Mutating a minibinder against a bacterial YlxR domain-containing protein

Target, a bacterial YlxR domain-containing protein: MKHVPIRRCVSCRRTAPKHELLRFTRQRDPATGAWRVMLDPTQKLPGRGAYLCPRRECVQQAMKKRLLDKALRTAVPRELLEPLLMEGVEGQAFVSAKKQKHSNGG

Starting minibinder: NWLFFRMYFRFTIAQAKLEKKEVIEKGSKKQKERFLNELKRKKKEFRKEAEKIYKEDPGVTKKEYKKKLSLIDTEFNSLINEMEEEIKKQ

Here is the predicted structure of the unmutated complex.
Amino acid sequence: MKHVPIRRCVSCRRTAPKHELLRFTRQRDPATGAWRVMLDPTQKLPGRGAYLCPRRECVQQAMKKRLLDKALRTAVPRELLEPLLMEGVEGQAFVSAKKQKHSNGG
Amino acid sequence: NWLFFRMYFRFTIAQAKLEKKEVIEKGSKKQKERFLNELKRKKKEFRKEAEKIYKEDPGVTKKEYKKKLSLIDTEFNSLINEMEEEIKKQ
């Protein structure tokens, strides 16, 4: 059995190895005393984490239903999440997760 | 690969733009200087991460890597230059 930390996407509820998910957390902003939402690429920041598939549908649902706000218990401005839906003019593959089963093209 | 890098980068720039508005409007000169230094540190961090991805993934072309560096520089330098001008007005 492989010992891979597993986490659950707040939007689609699927589980995956945590490094396949975006991790959001919150930190106290010393300048204002308010919570500041962080996207944590190393997954090493302390505190409560919320996980999200790097997929357009999951980002859209999290925005629509405020799923990150609920999980982190702080407001997450839409302005921080809307850019994650943007794709270059070349297409929509930006947030696609590859289909599993075999990671090699077969 | 570039997916997580791109999402993290876009989130970071969006957050910096929100923070810039507030620090310009209400920040002391010292707070503005701290924010400017944070922008410079984040720029370096993203450039290093792009280099790491390029070195570790043989499927990444040098052209792609250079495009990512250009994007990083463009976005951060825009914010940095604006903050430098703002601080000079102090």

All structures here are computed, so read every effect on binding as a prediction, not a measurement.

1. E19D increases predicted affinity. The binder's E19, on helix 1, lies against target R36 and forms a salt bridge with it. Aspartate gives up the packing but keeps the salt bridge. A shorter acid has less flexibility to lose when it pairs with arginine, which may account for the gain. E19D is carried forward into the parent sequence, the best design so far and the base for the next candidate.

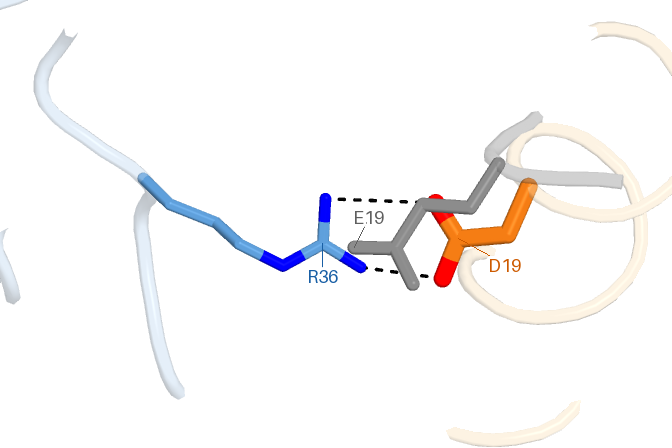
E19D beside target R36, with the old side chain in gray, the new one in orange and target residues in blue. Dashes in these pictures mark polar contacts in a single prediction; the text follows the consensus of the predictions, so the two can differ.

2. F4V+Y8F+R10L+L18R is predicted to be harmful. The binder shifts on the target, and V4 touches target P41 instead of the E20, L21, L22 and P54 patch that F4 covers. Binder L10 stays near target P83 but loses arginine's hydrogen bond to the M86 backbone. F8 keeps the tyrosine's contacts with target L39 and P41, and R18 adds a salt bridge to target E79. That new charge pair apparently cannot make up for the losses, though no single mutation can be blamed. The parent sequence is unchanged.

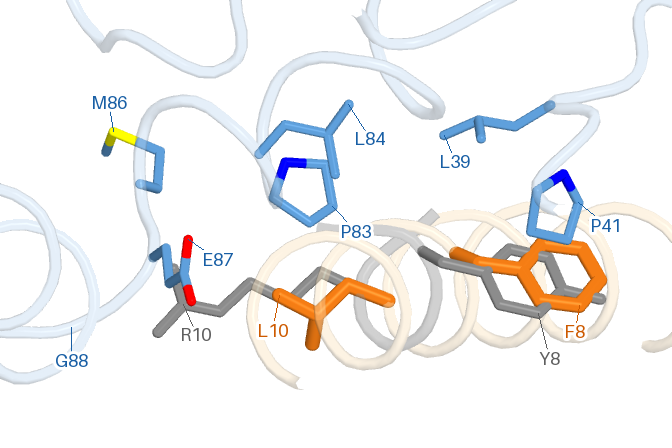
R10L and Y8F, with target L39, P41, P83, M86 and E87.

3. With K29L, predicted affinity holds about steady. This position is on binder helix 2, and neither lysine nor leucine makes a lasting contact with the target, so the extra hydrophobicity has nothing there to work with. The parent keeps K29.

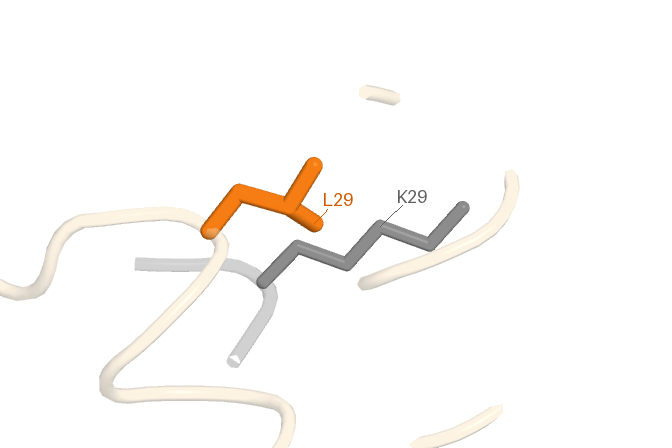
K29L, with no target residue near enough to be drawn.

4. Q15M+K42Q+K48E+K62E is predicted to be helpful. Only position 15 is at the interface. Glutamine there rests against target R36 and L80 and hydrogen-bonds to the V37 backbone, while methionine keeps the packing without the bond. Binder R10 also trades its packing against target M86 for E87. A flexible nonpolar side chain plausibly suits L80 and the aliphatic stem of R36. However, the lysine replacements on helices 2 and 3 make the binder more negative, which could help against a target rich in basic residues, so the credit cannot be divided. All four mutations join the parent sequence.

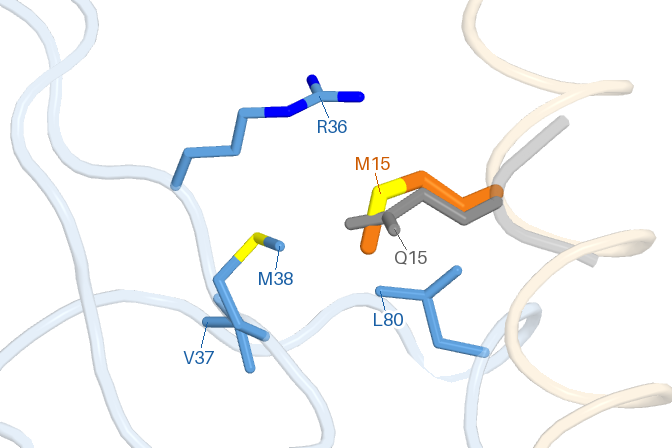
Q15M among target R36, V37, M38 and L80.

5. For F4Y+M7I+R10K+F11L, predicted affinity decreases sharply. Binder F11 normally sits in a hydrophobic pocket made of target F24, V37, M38, L39, L80 and L84. Leucine misses V37 and M38, although it picks up L81. Binder K10 loses the salt bridge to target E87 and the contact with P83, and Y4 hydrogen-bonds to the target E20 backbone but leaves L21 and L22. I7 keeps the same partners as methionine. The binder also moves, pulling its M15 off target R36 and its L18 off L80. The damage seems spread along the helix, and the candidate is dropped.

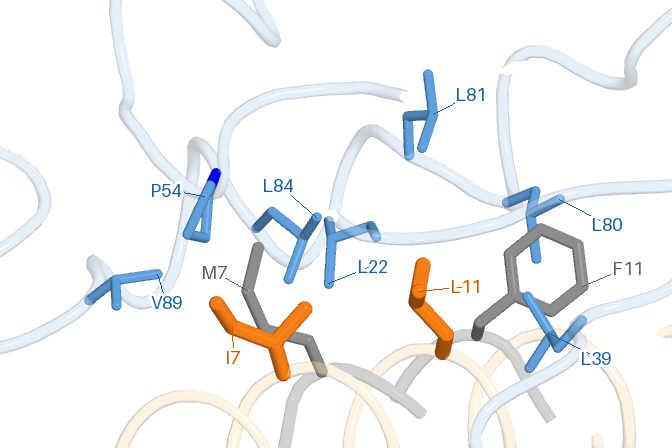
F11L and M7I, with target L22, L39, P54, L80, L81 and L84.

6. A14S is predicted to be very harmful. The alanine, on binder helix 1, lies against target L80. Serine keeps that contact and even adds a hydrogen bond to the target E79 backbone, so the contacts alone do not explain the drop. One reading is that this spot is tight and nonpolar, where a hydroxyl costs more in crowding and lost hydration than its bond returns. A14 stays.

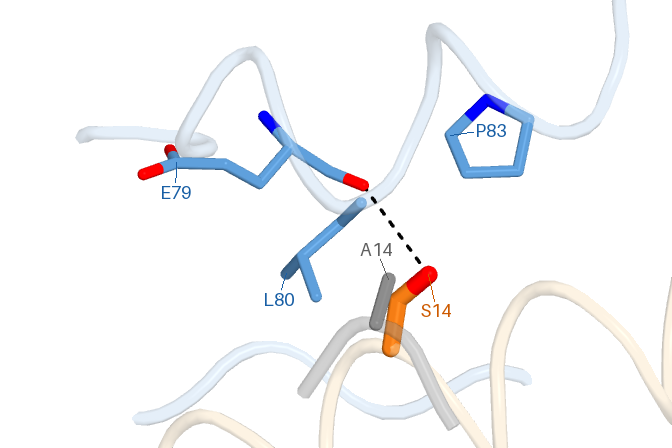
A14S next to target E79, L80 and P83.

7. M15P brings a large decrease in predicted affinity. Methionine touches target R36 and L80, whereas the proline variant has no reliable binding pose. Proline lacks the backbone NH needed for helical hydrogen bonding, so it probably distorts the very helix that carries the interface. The parent keeps M15.

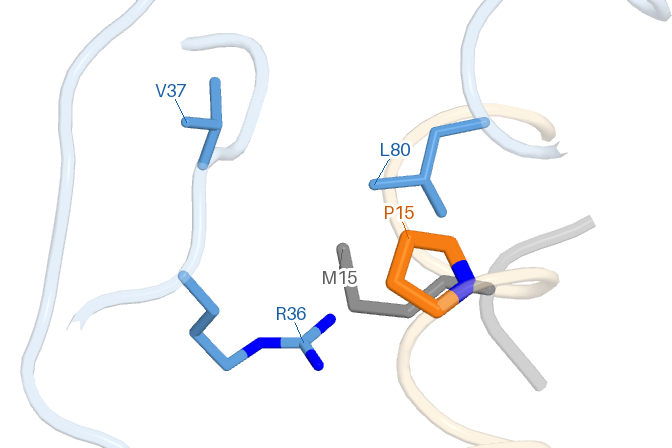
M15P with target R36, V37 and L80.

8. F11L on its own decreases predicted affinity. Leucine still reaches target F24, L39, L80 and L84, but not V37 or M38. The binder settles differently, with its Y8 gaining target L22, D40 and a hydrogen bond to the R23 backbone while its L18 loses L80. Much of this also appears in candidate 5, so F11L alone is enough to move the pose. The pocket seems to need the size and flat shape of the phenyl ring as well as its hydrophobicity. F11 is retained.

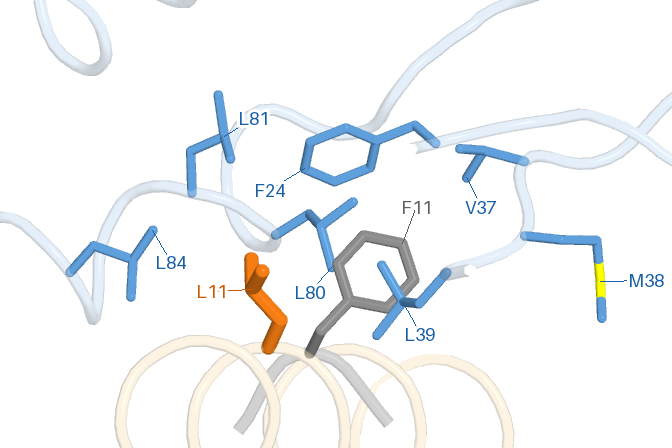
F11L among target F24, V37, M38, L39, L80 and L84.

9. K68Q is predicted to be helpful. Neither residue at this helix 3 position has a persistent target contact. Elsewhere, binder L3 now touches target E87 and binder R10 regains M86. Removing another positive charge may ease the approach to a basic target, or the helices may settle a little differently, but the contacts do not establish a cause. K68Q becomes part of the parent sequence.

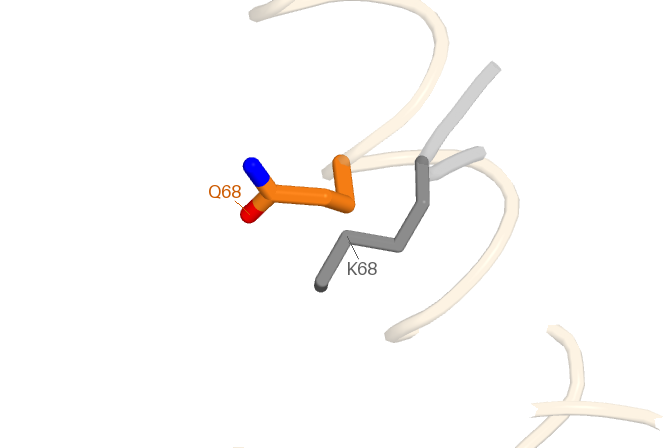
K68Q, with no target residue within drawing range.

10. With L3G+R10D+F11Y+L18I, predicted affinity falls steeply. The model cannot place this binder with confidence, so only the parent's contacts can guide us. Glycine removes the side chain that meets target P54, E87 and V89. Aspartate puts a negative charge where binder R10 pairs with target E87, tyrosine brings a hydroxyl to the hydrophobic pocket, and isoleucine changes the shape presented to target P77 and L80. Any of these could contribute, and none is kept.

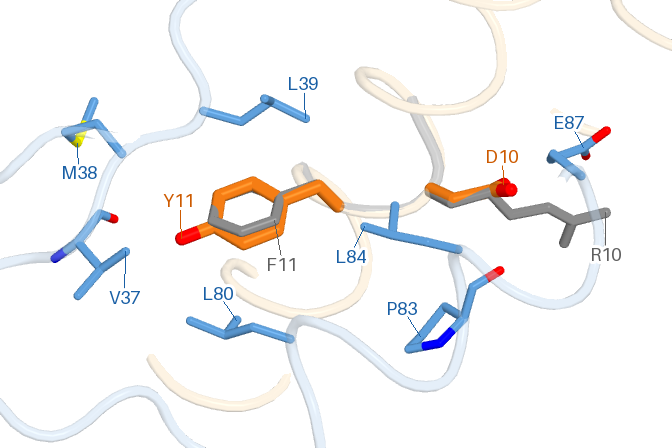
F11Y and R10D overlaid on the parent's pose, with target V37, M38, L39, L80, P83 and E87.

11. L3I+M7L+F11L+A14V is predicted to be strongly harmful. Every replacement is hydrophobic, yet no dependable pose emerges. F11L is already unfavorable alone, valine adds branched bulk where binder A14 meets target L80, and leucine is less adaptable than M7, which threads among target L22, P54, L84 and E87. Shape evidently matters on this face, though the share of each mutation is unknown. The parent stands.

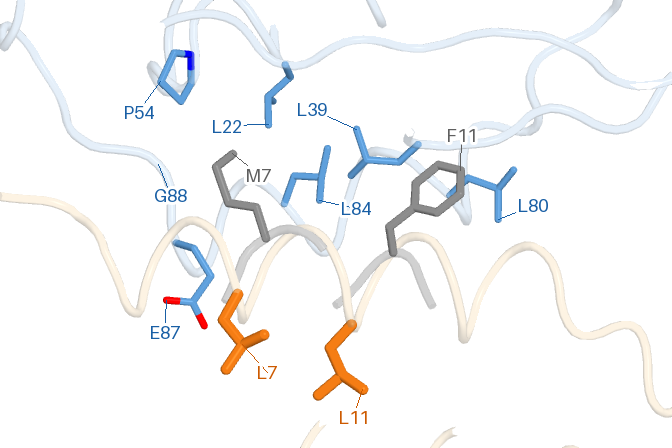
F11L and M7L superimposed on the parent's pose, with target L22, L39, P54, L80, L84 and E87.

12. Predicted affinity decreases greatly with M7R+Y8F+F11K+D19N. There is no trustworthy pose to inspect. The mutations put positive charges at binder positions 7 and 11, which face largely hydrophobic target surface, and remove the acid that pairs with target R36. Burying those charges is a likely cost, but the combination says nothing about Y8F by itself. This candidate is set aside.

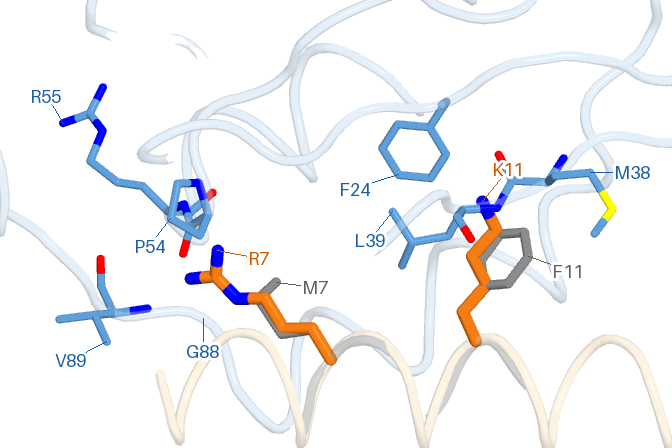
F11K and M7R placed on the parent's pose, with target F24, M38, L39, P54 and R55.

13. L3T is predicted to be harmless, but no real improvement. Binder L3, near the start of helix 1, rests against target P54, E87 and V89, and threonine only grazes them. Giving up most of that contact costs little, which suggests this edge of the interface contributes modestly. The parent keeps L3.

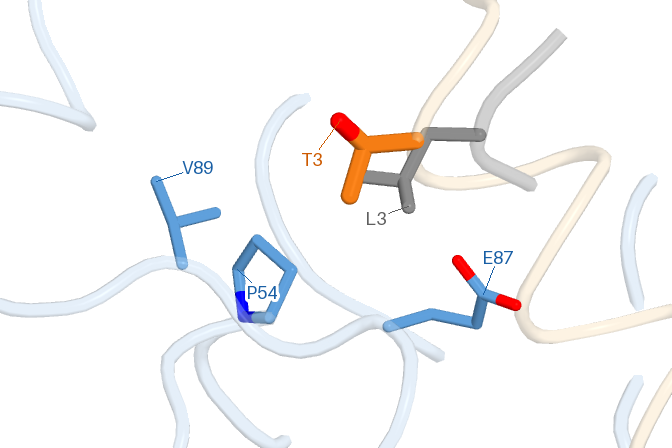
L3T near target P54, E87 and V89.

14. F4A decreases predicted affinity. The phenylalanine spreads across target E20, L21, L22 and P54, while alanine just brushes L22 and P54. Further along the helix, binder F11 gains target L84 and binder L18 loses P77. Unlike its neighbor at position 3, this side chain appears to cover surface that matters, and a methyl group is too small for the job. F4 stays.

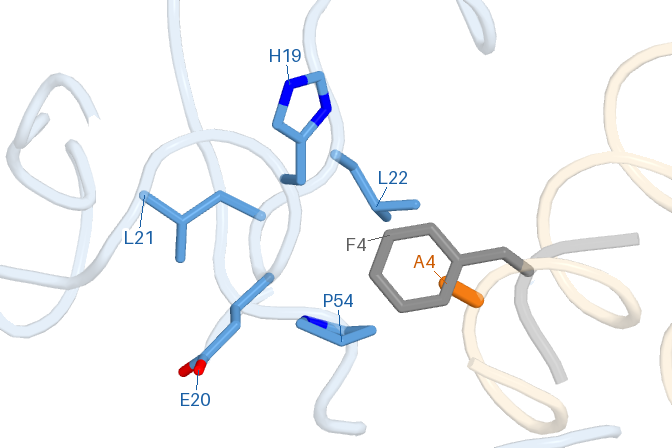
F4A with target H19, E20, L21, L22 and P54.

15. A14H is predicted to do a great deal of harm. The small contact between binder A14 and target L80 gives way to a complex with no well-defined pose. A bulky, polar ring probably cannot fit where the helix runs this close to the target. The mutation is not adopted.

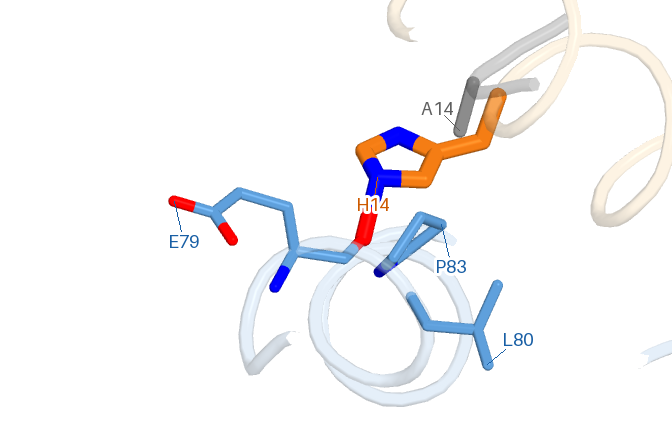
A14H beside target E79, L80 and P83.

16. With A14L, predicted affinity drops heavily. Leucine would seem a natural partner for target L80, but the binder again has no convincing placement. Since serine, histidine and leucine all do badly here, polarity cannot be the whole explanation. The simplest inference is that there is room for little more than a methyl group, and the parent keeps alanine.

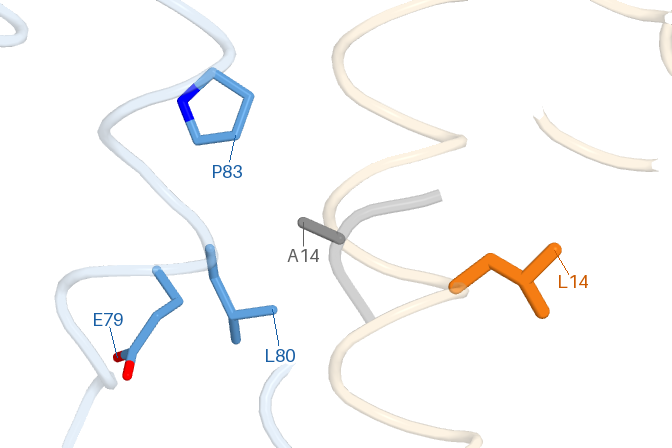
A14L laid over the parent's pose, with target E79, L80 and P83.

17. F4H+T12I+V23L+E49Q leaves predicted affinity essentially unchanged. Histidine covers the same target residues as phenylalanine, namely E20, L21, L22 and P54. Binder positions 12, 23 and 49 have no steady hold on the target before or after. Compared with F4A, this suggests that a flat ring of about the same size can serve at position 4 even if it is more polar, although the other mutations could mask a small effect. The parent is not replaced.

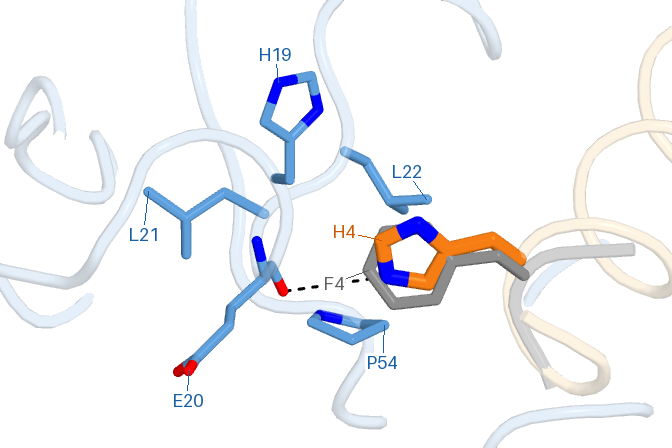
F4H against target H19, E20, L21, L22 and P54.

18. L3F is predicted to be harmful. Phenylalanine keeps the leucine's contacts with target P54 and E87, but loses V89 and touches G105 near the target's C-terminus instead. With threonine tolerated here, the lost V89 contact is unlikely to be the whole cause, and the larger ring may simply fit this edge awkwardly. L3 remains.

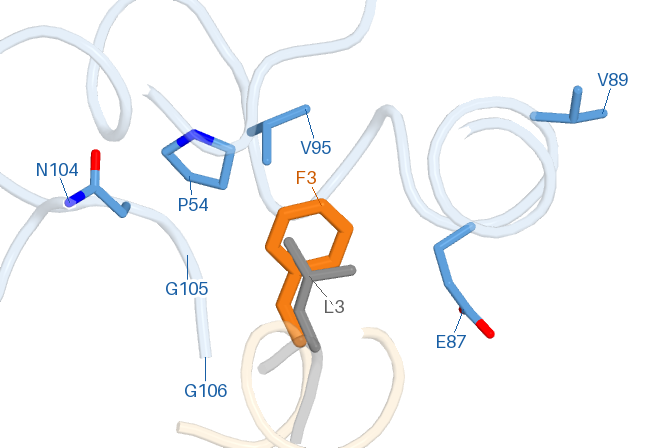
L3F with target P54, E87, V89 and G105.

19. L3E+F4V+R6F+R10I causes a large decrease in predicted affinity. No credible pose is found. In the parent, binder R6 and R10 both form salt bridges with target E87. This candidate removes both, puts an acid near E87 and takes away the ring at position 4. Charge mismatch and lost packing probably combine, and the parent sequence is kept.

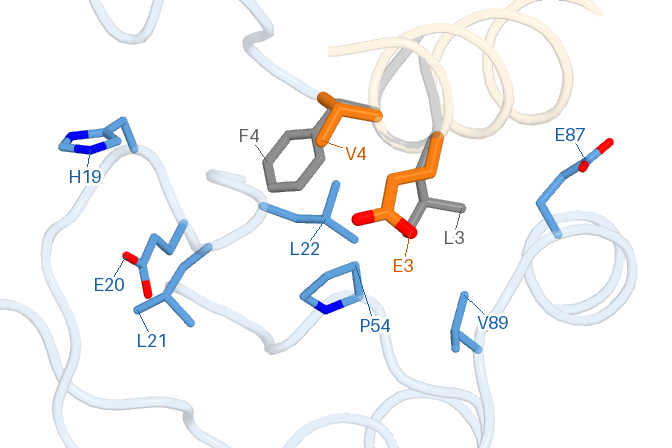
F4V and L3E overlaid on the parent's pose, with target E20, L21, L22, P54, E87 and V89.

The best design overall is candidate 9, which carries Q15M+E19D+K42Q+K48E+K62E+K68Q. Its predicted affinity is far higher than that of the starting minibinder, and its interface is modeled with confidence.

Final sequence: NWLFFRMYFRFTIAMAKLDKKEVIEKGSKKQKERFLNELKRQKKEFREEAEKIYKEDPGVTEKEYKKQLSLIDTEFNSLINEMEEEIKKQ

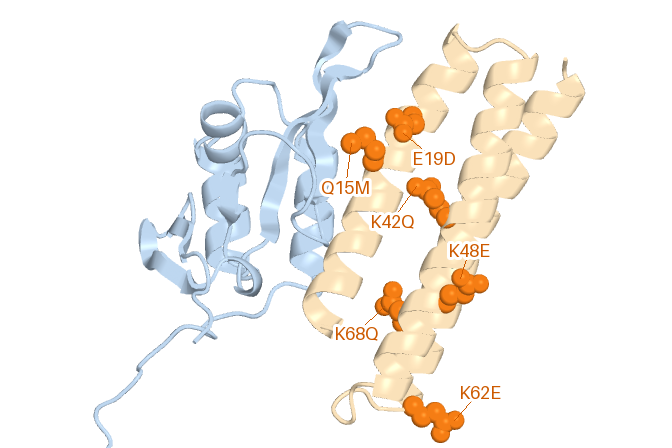
The final complex, with the target in pale blue, the binder in pale orange and the side chains that differ from the start as orange spheres.

For this target, the predictions favor a single unbroken binding helix with a closely fitted hydrophobic face. They favor phenylalanine at binder position 11, filling the pocket of target F24, V37, M38, L39 and L80, and alanine at 14, close against L80. Position 4 does best with a ring over target L22 and P54, either phenylalanine or apparently histidine. Binder M7, Y8, M15 and L18 complete the face, though their individual contributions are not isolated, and position 3 accepts leucine or threonine.

Around that core, the best model pairs opposite charges, with binder R6 and R10 meeting target E87 and binder D19, preferred over glutamate, meeting target R36. Replacing lysines away from the interface with neutral polar or acidic residues also accompanies predicted gains, for reasons that remain uncertain. The predictions argue against leucine at 11, anything larger than alanine at 14, alanine at 4, phenylalanine at 3 and proline within the binding helix, and they suggest keeping charges out of the hydrophobic core. An added hydrogen bond or salt bridge is no guarantee of a predicted gain when the fit suffers.